# A minibinder against the [ribosomal protein bS18]-alanine N-acetyltransferase of an unclassified Gemmatimonadota

This acetyltransferase presents a mixed surface, with acidic side chains lying beside aromatic rings and exposed strand backbone. A binder must cover the nonpolar patches while compensating for the water that nearby charged and polar groups lose.

Target sequence, possibly one domain of the protein: MSDDGHVTIRDATLADVDAIAAIERGTFSDPWSARSFRELVGRPDVVFEVAESPELPLGAIAGYAIVYLADADGDLANLATAAGTRRRGIGRLLLRHSLATARQRGAHLVFLEVRESNQAARALYESEGFTGVGRRARYYAHPVEDALILRKELV

Starting 83-residue binder: DPVEAISGMSVRDKKALFYYMVGYLKEKGSSEESKELYEKSKEVLRLLRSIIDVSSPEYKKLVEKAKEVFREFLKIAEEIEKQ

Predicted starting complex, target first:
Amino acid sequence: MSDDGHVTIRDATLADVDAIAAIERGTFSDPWSARSFRELVGRPDVVFEVAESPELPLGAIAGYAIVYLADADGDLANLATAAGTRRRGIGRLLLRHSLATARQRGAHLVFLEVRESNQAARALYESEGFTGVGRRARYYAHPVEDALILRKELV
Amino acid sequence: DPVEAISGMSVRDKKALFYYMVGYLKEKGSSEESKELYEKSKEVLRLLRSIIDVSSPEYKKLVEKAKEVFREFLKIAEEIEKQ
């Protein structure tokens, strides 16, 4: 088990939104706005969590995850880590924690989309029990790229 | 026209919209009409996940269904907000 004793996963708050939006802009070619993230804080049908790491300045976050829920089904809409973070295990911690929260809230099946070229994310998801169920041609832009559709049953 | 704008939305944004609608109806919908719309909205989410090929006739039919469901949502939400 990786040493994650000083990384904390917690619910996102309004105070985190600007940091989350900054990570989003650095990670995705079609980023959501800060307003979009503010509208998700506190919703019981959304798992919205952040990672804190002692390697970062006080108040900074190391990453975030968003899982939408509708009864037994969900979508992992976002999983991203801050640029320059040395620990590669933070994404796995966020994924595991957010899926555990989703399960506690009644989700049994979670889907996601990922760029075909994103080998690191694909390897993470597959190692955590996601399996391929489809491909959306030319789904992403900047650059144009296929998405792979992955699914996991939560037990 | 917000209903027609659905056609140009990404799958990601269509999902976000329908998750919002499901949450709204679960929190604020109390009528049988609202409960039926809640189920229709969840079905759109299921289809968005299962109909992979966005260029297919099946996906085009899904987009038209999504428009119908969203139009119904706007009417019901307006009624709820008047109360």

All structures and outcomes described here were computed, and none was tested experimentally. Each candidate was made from, and compared with, the best design so far, called the parent.

## Helices 2 and 3 at Trp32 and the acidic strand

Methionine in place of the binder's Asp13 was predicted to weaken binding. The aspartate on helix 2 had hydrogen-bonded to the target's Trp32, whereas methionine, a poor acceptor, found no lasting partner. That loss may explain the result.

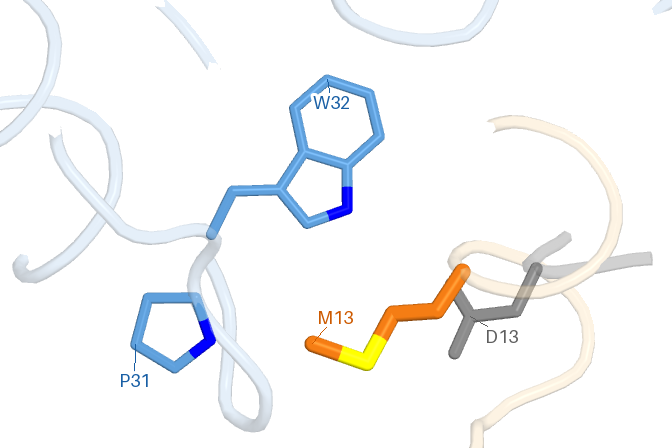
Methionine in place of Asp13 near the target's Pro31 and Trp32, with the old side chain gray, the new one orange and target residues blue. Only one of the repeated predictions is pictured each time, with dashes for its possible hydrogen bonds; the text counts only contacts that most of the models share.

With tryptophan in place of Tyr19 and histidine in place of Tyr38, predicted affinity fell sharply. Tryptophan on helix 2 still covered the target's Tyr68, Leu69, Ala70 and Asp75 and hydrogen-bonded to Asp75, but lacked tyrosine's bond to the Asp75 backbone. Histidine on helix 3 lost hold of the target's Asp71, and the binder's Arg49 lost its salt bridge to Asp75. Either change could have been responsible.

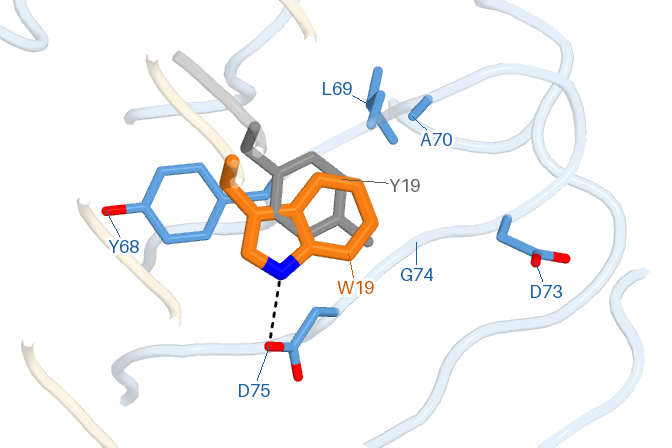
Tryptophan in place of Tyr19, with the target's Tyr68, Leu69, Ala70 and Asp75.

Histidine in place of Lys42, on helix 3, decreased predicted affinity. A salt bridge to the target's Asp71 gave way to packing against Ala70, probably a poor trade for a largely neutral ring to make. New contacts from the binder's Arg12 to the target's Asn78, and from its Tyr20 to the target's Arg43, did not compensate.

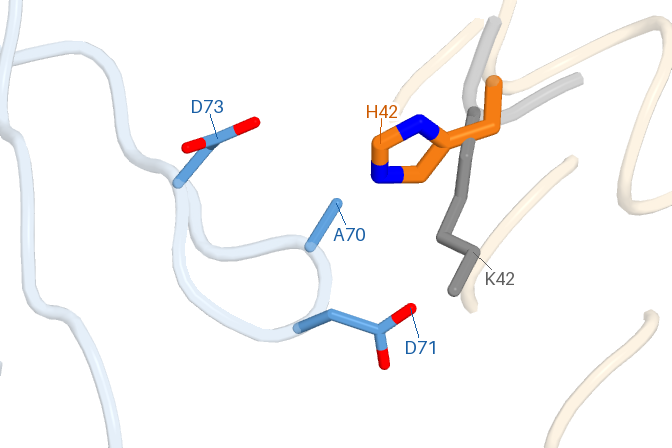
Histidine in place of Lys42, with the target's Ala70, Asp71 and Asp73.

## The loop after helix 3, and the two helices

Aspartate in place of Ile52 left predicted affinity about level, and the starting design remained the parent. Isoleucine had rested against the target's Arg135, Arg136 and Ile149, with a backbone hydrogen bond to Arg136. Aspartate made a main-chain bond to Ala137 instead, suggesting that this loop position did not depend on nonpolar packing.

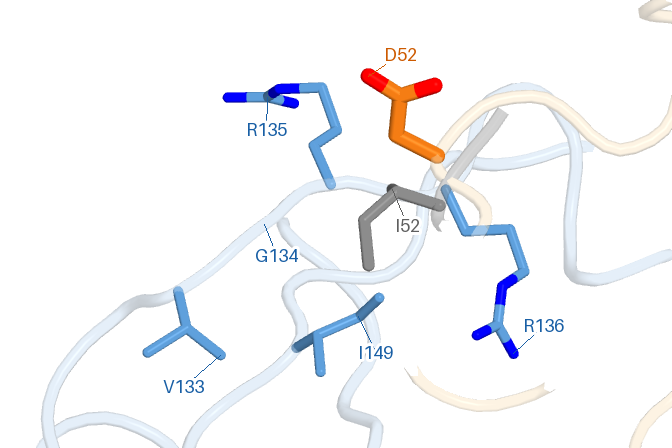
Aspartate in place of Ile52, with the target's Arg135, Arg136 and Ile149.

Predicted affinity fell with leucine in place of Arg12. This helix 2 arginine had formed a salt bridge with the target's Glu24, bonded to the Asp30 backbone and lain against Trp32. Leucine kept Trp32, reached Ala77 and bonded through its backbone to Tyr139, but could not serve the polar partners. Despite added packing elsewhere on helix 2, the binder also lost the bond from Asp13 to the target's Trp32 and the packing of Ile52 on the target's Arg136.

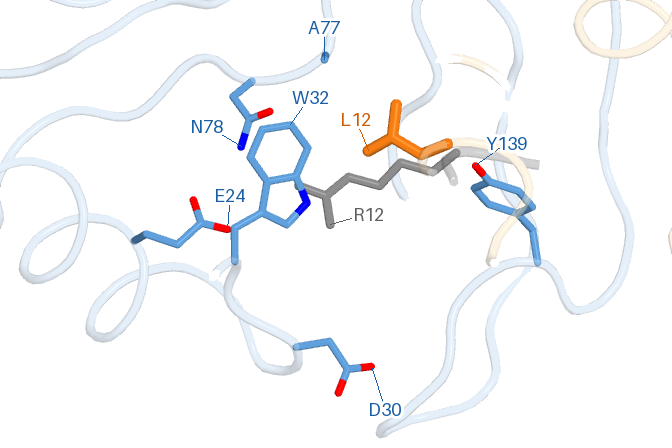
Leucine in place of Arg12, with the target's Glu24, Asp30, Trp32, Ala77 and Tyr139.

Asparagine in place of Tyr38 made little difference to predicted binding and was not retained. The shorter side chain gave up tyrosine's hydrogen bond and packing with the target's Asp71, and the binder's Lys26 lost its salt bridge there, while its Ala16 settled against the target's Tyr68. Tyrosine's contacts thus appeared dispensable.

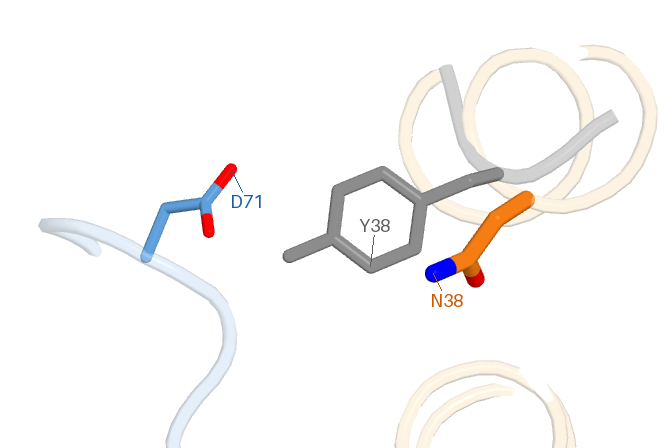
Asparagine in place of Tyr38, with the target's Asp71.

Tryptophan in place of Val11, together with leucine in place of Ala16, was predicted to weaken binding greatly. Tryptophan met the same target residues as valine, Arg136 and Tyr139, and leucine pressed on Tyr68, which alanine had only grazed. However, the binder's Arg12 and Asp13 lost their hydrogen bonds to the target's Asp30 backbone and Trp32, respectively. The added bulk may have displaced helix 2, though neither change was tested alone.

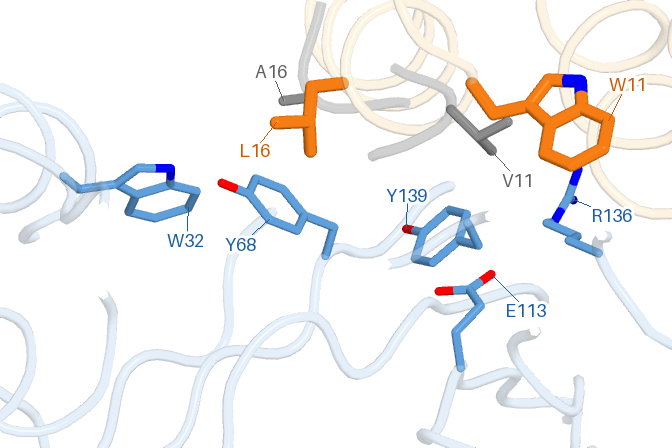
Tryptophan in place of Val11 and leucine in place of Ala16, with the target's Trp32, Tyr68, Arg136 and Tyr139.

Predicted affinity barely moved with leucine in place of Ile51, so the parent stood. The loop's backbone hydrogen bond from this position to the target's Arg136 disappeared without replacement, and apparently mattered little.

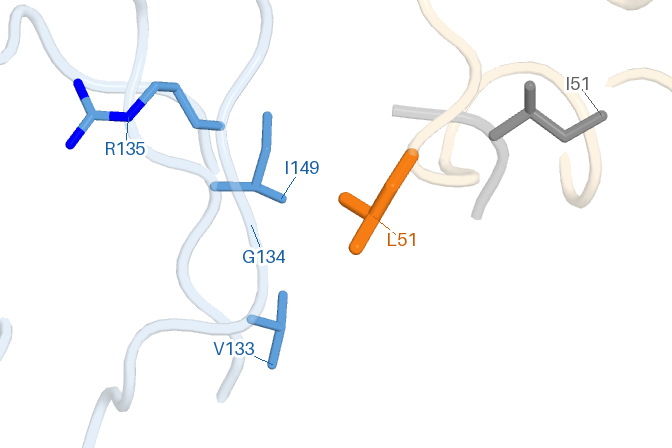
Leucine in place of Ile51, with the target's Val133, Gly134, Arg135 and Ile149.

Histidine in place of Arg12 produced a large decrease in predicted affinity. Like leucine, it lay against the target's Trp32 and made a backbone bond to Tyr139 while abandoning Glu24 and Asp30. The binder's Ile52 again left the target's Arg136. These contacts did not explain the size of the decrease.

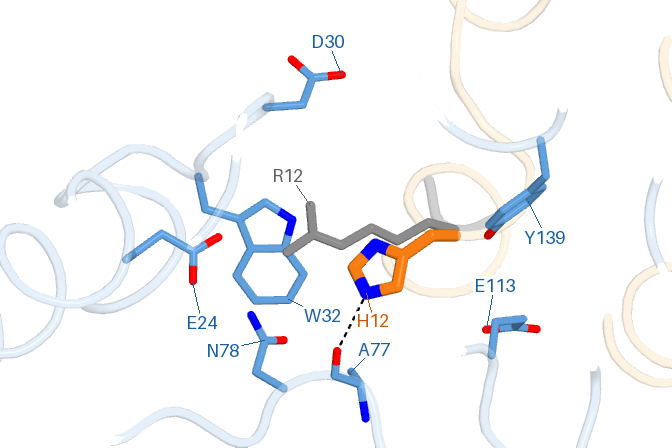
Histidine in place of Arg12, with the target's Glu24, Asp30, Trp32 and Tyr139.

Glutamine in place of Arg12, together with methionine in place of Ile52, was predicted to strengthen binding, and this candidate became the parent. Glutamine relinquished arginine's contacts and merely brushed the target's Tyr139. Methionine lay along the target's Gly134, Arg136 and Ile149, without isoleucine's backbone bond. The binder's Ala16 and Tyr19 gained packing on the target's Tyr68 and Gly74, respectively, while its Asp13 let go of Trp32. Neither change could be credited alone, but the Glu24 salt bridge and the Trp32 hydrogen bond were evidently not essential in this combination.

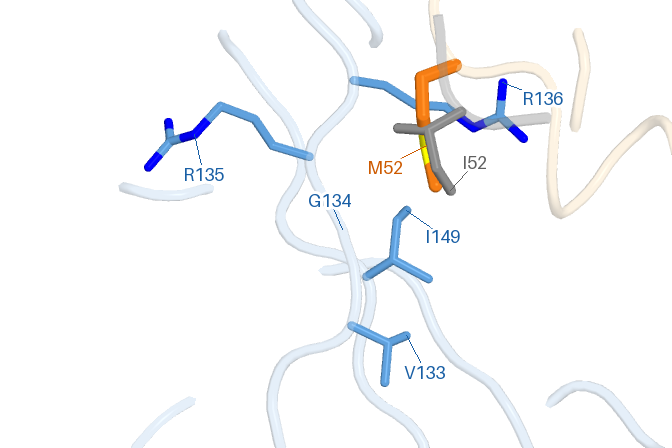
Methionine in place of Ile52, with the target's Gly134, Arg135, Arg136 and Ile149.

## Around the target's Asp71 and Arg43

Predicted affinity rose with arginine in place of Tyr38, and the change was carried forward. A neutral hydrogen bond to the target's Asp71 became a salt bridge. Pairing a long cationic side chain with that carboxylate plausibly outweighed both the approach of the binder's like-charged Glu39 and the loss of packing between its Met52 and the target's Arg136.

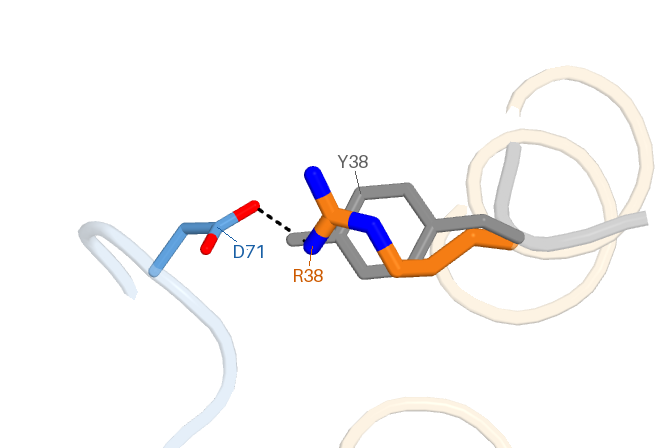
Arginine in place of Tyr38, with the target's Asp71.

Phenylalanine in place of the new Arg38 was predicted to weaken binding. Its ring, with neither charge nor hydrogen-bond donor, scarcely reached the target's Asp71. The binder's Glu39 moved away from Asp71 and its Met52 returned to the target's Arg136, yet the net loss pointed to the value of the salt bridge.

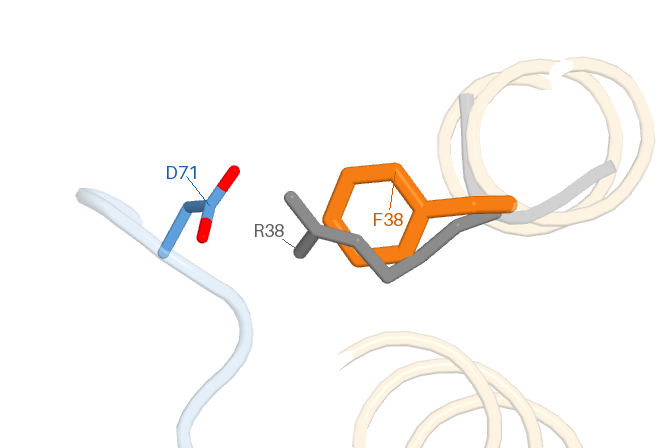
Phenylalanine in place of Arg38, with the target's Asp71.

With phenylalanine in place of Tyr20, on helix 2, predicted affinity was essentially unchanged and the parent was kept. Both rings lay against the target's Arg43, so the hydroxyl seemed to add little.

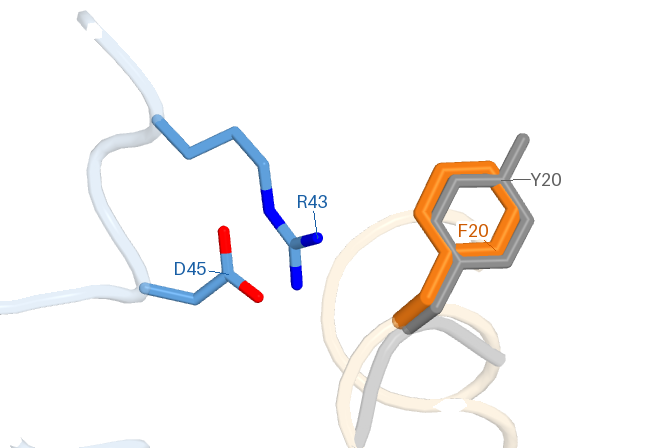
Phenylalanine in place of Tyr20, with the target's Arg43 and Asp45.

Glutamine in place of Lys42 lowered predicted affinity steeply. Lysine's packing and salt bridge with the target's Asp71 were reduced to a neutral hydrogen bond, and the binder's Tyr20 left the target's Arg43. As with histidine, removing the positive charge probably contributed, even though the binder's Glu39 no longer crowded Asp71.

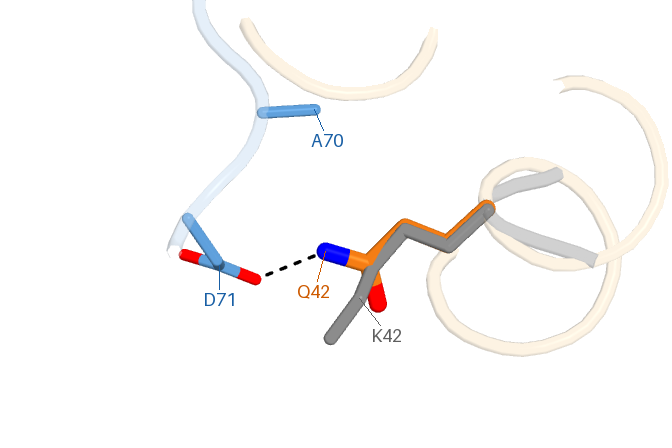
Glutamine in place of Lys42, with the target's Ala70 and Asp71.

## Helix 3 and the target's strands

Proline in place of Ala16, combined with arginine in place of Leu48, caused a large fall in predicted affinity. Proline still touched the target's Tyr68, but lacks the amide hydrogen that a helix normally needs. Arginine on helix 3 kept the backbone bond to the target's Arg136 and paired with Glu113, while bringing its charge close to that of Arg136. The binder's Val11 lost the target's Arg136 and Tyr139, and its Tyr19 lost Gly74. Helix distortion, repulsion or both may have been at work.

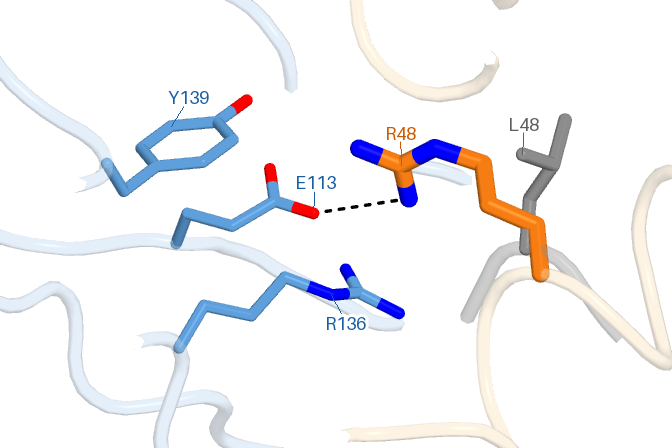
Arginine in place of Leu48, with the target's Glu113, Arg136 and Tyr139.

Arginine in place of Lys42 decreased predicted affinity. It preserved both packing and the salt bridge with the target's Asp71, and the binder's Glu39 drew away from that carboxylate, so the contacts offered no explanation. Charge alone seemed insufficient at this position.

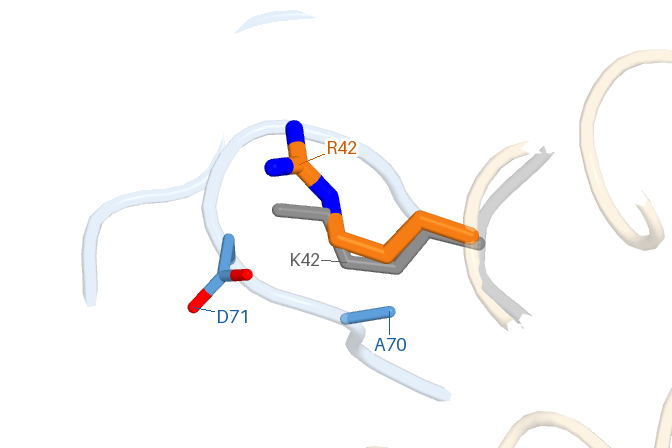
Arginine in place of Lys42, with the target's Ala70 and Asp71.

Tryptophan in place of Arg49 had no appreciable effect on predicted binding and was not adopted. Arginine had formed salt bridges with the target's Asp73 and Asp75, lain against Phe111 and made a backbone bond to Arg136. The indole instead spread over Asp75, Phe111, Leu112, Glu113 and Ile149, with mixed gains and losses elsewhere. Broad packing apparently offset the lost charge pairing.

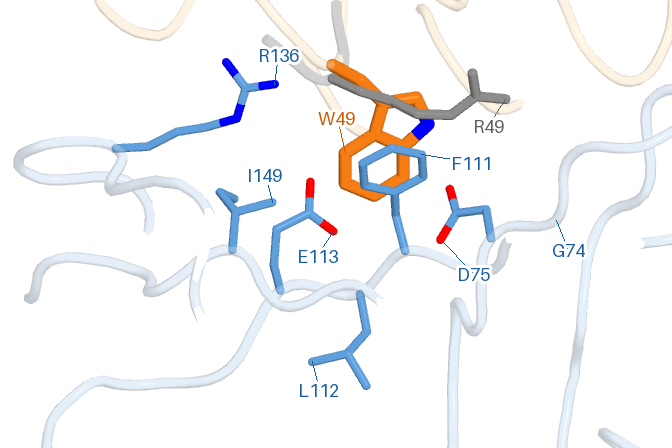
Tryptophan in place of Arg49, with the target's Asp75, Phe111, Leu112, Glu113 and Ile149.

## What the target wants from a binder

The best design carried Gln12, Arg38 and Met52. Its predicted affinity exceeded that of the starting design, and its interface was modelled with confidence.

Final sequence: DPVEAISGMSVQDKKALFYYMVGYLKEKGSSEESKELREKSKEVLRLLRSIMDVSSPEYKKLVEKAKEVFREFLKIAEEIEKQ

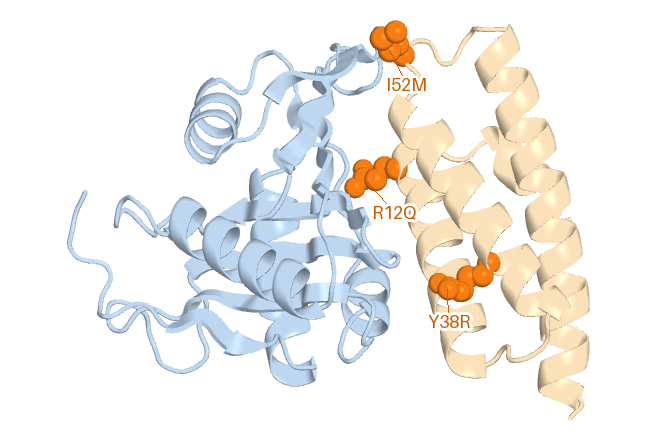
The final complex, with the target pale blue, the binder pale orange and side chains that differ from the start as orange spheres.

The predictions favored positive charge around the target's Asp71, supplied by the binder's Lys26, Arg38 and Lys42. Arginine was the best residue tried at position 38, whereas position 42 preferred lysine even to arginine. The binder's Tyr19 covered the target's Tyr68 to Ala70 and hydrogen-bonded to Asp75, while its Lys15 paired with the target's Asp75 and Glu113. Both were present in every parent, though neither was varied alone.

Along the target's Gly134 to Arg136, the binder used backbone hydrogen bonds and packing by Met52, which was favored jointly with Gln12. There was latitude for either aromatic ring tried at binder position 20, arginine or tryptophan at 49, and leucine at 51. The predictions argued against leucine or histidine at 12, methionine at 13 and neutral residues at 42. They also disfavored, as pairs only, tryptophan at 19 with histidine at 38, extra bulk at 11 and 16, and proline at 16 with arginine at 48.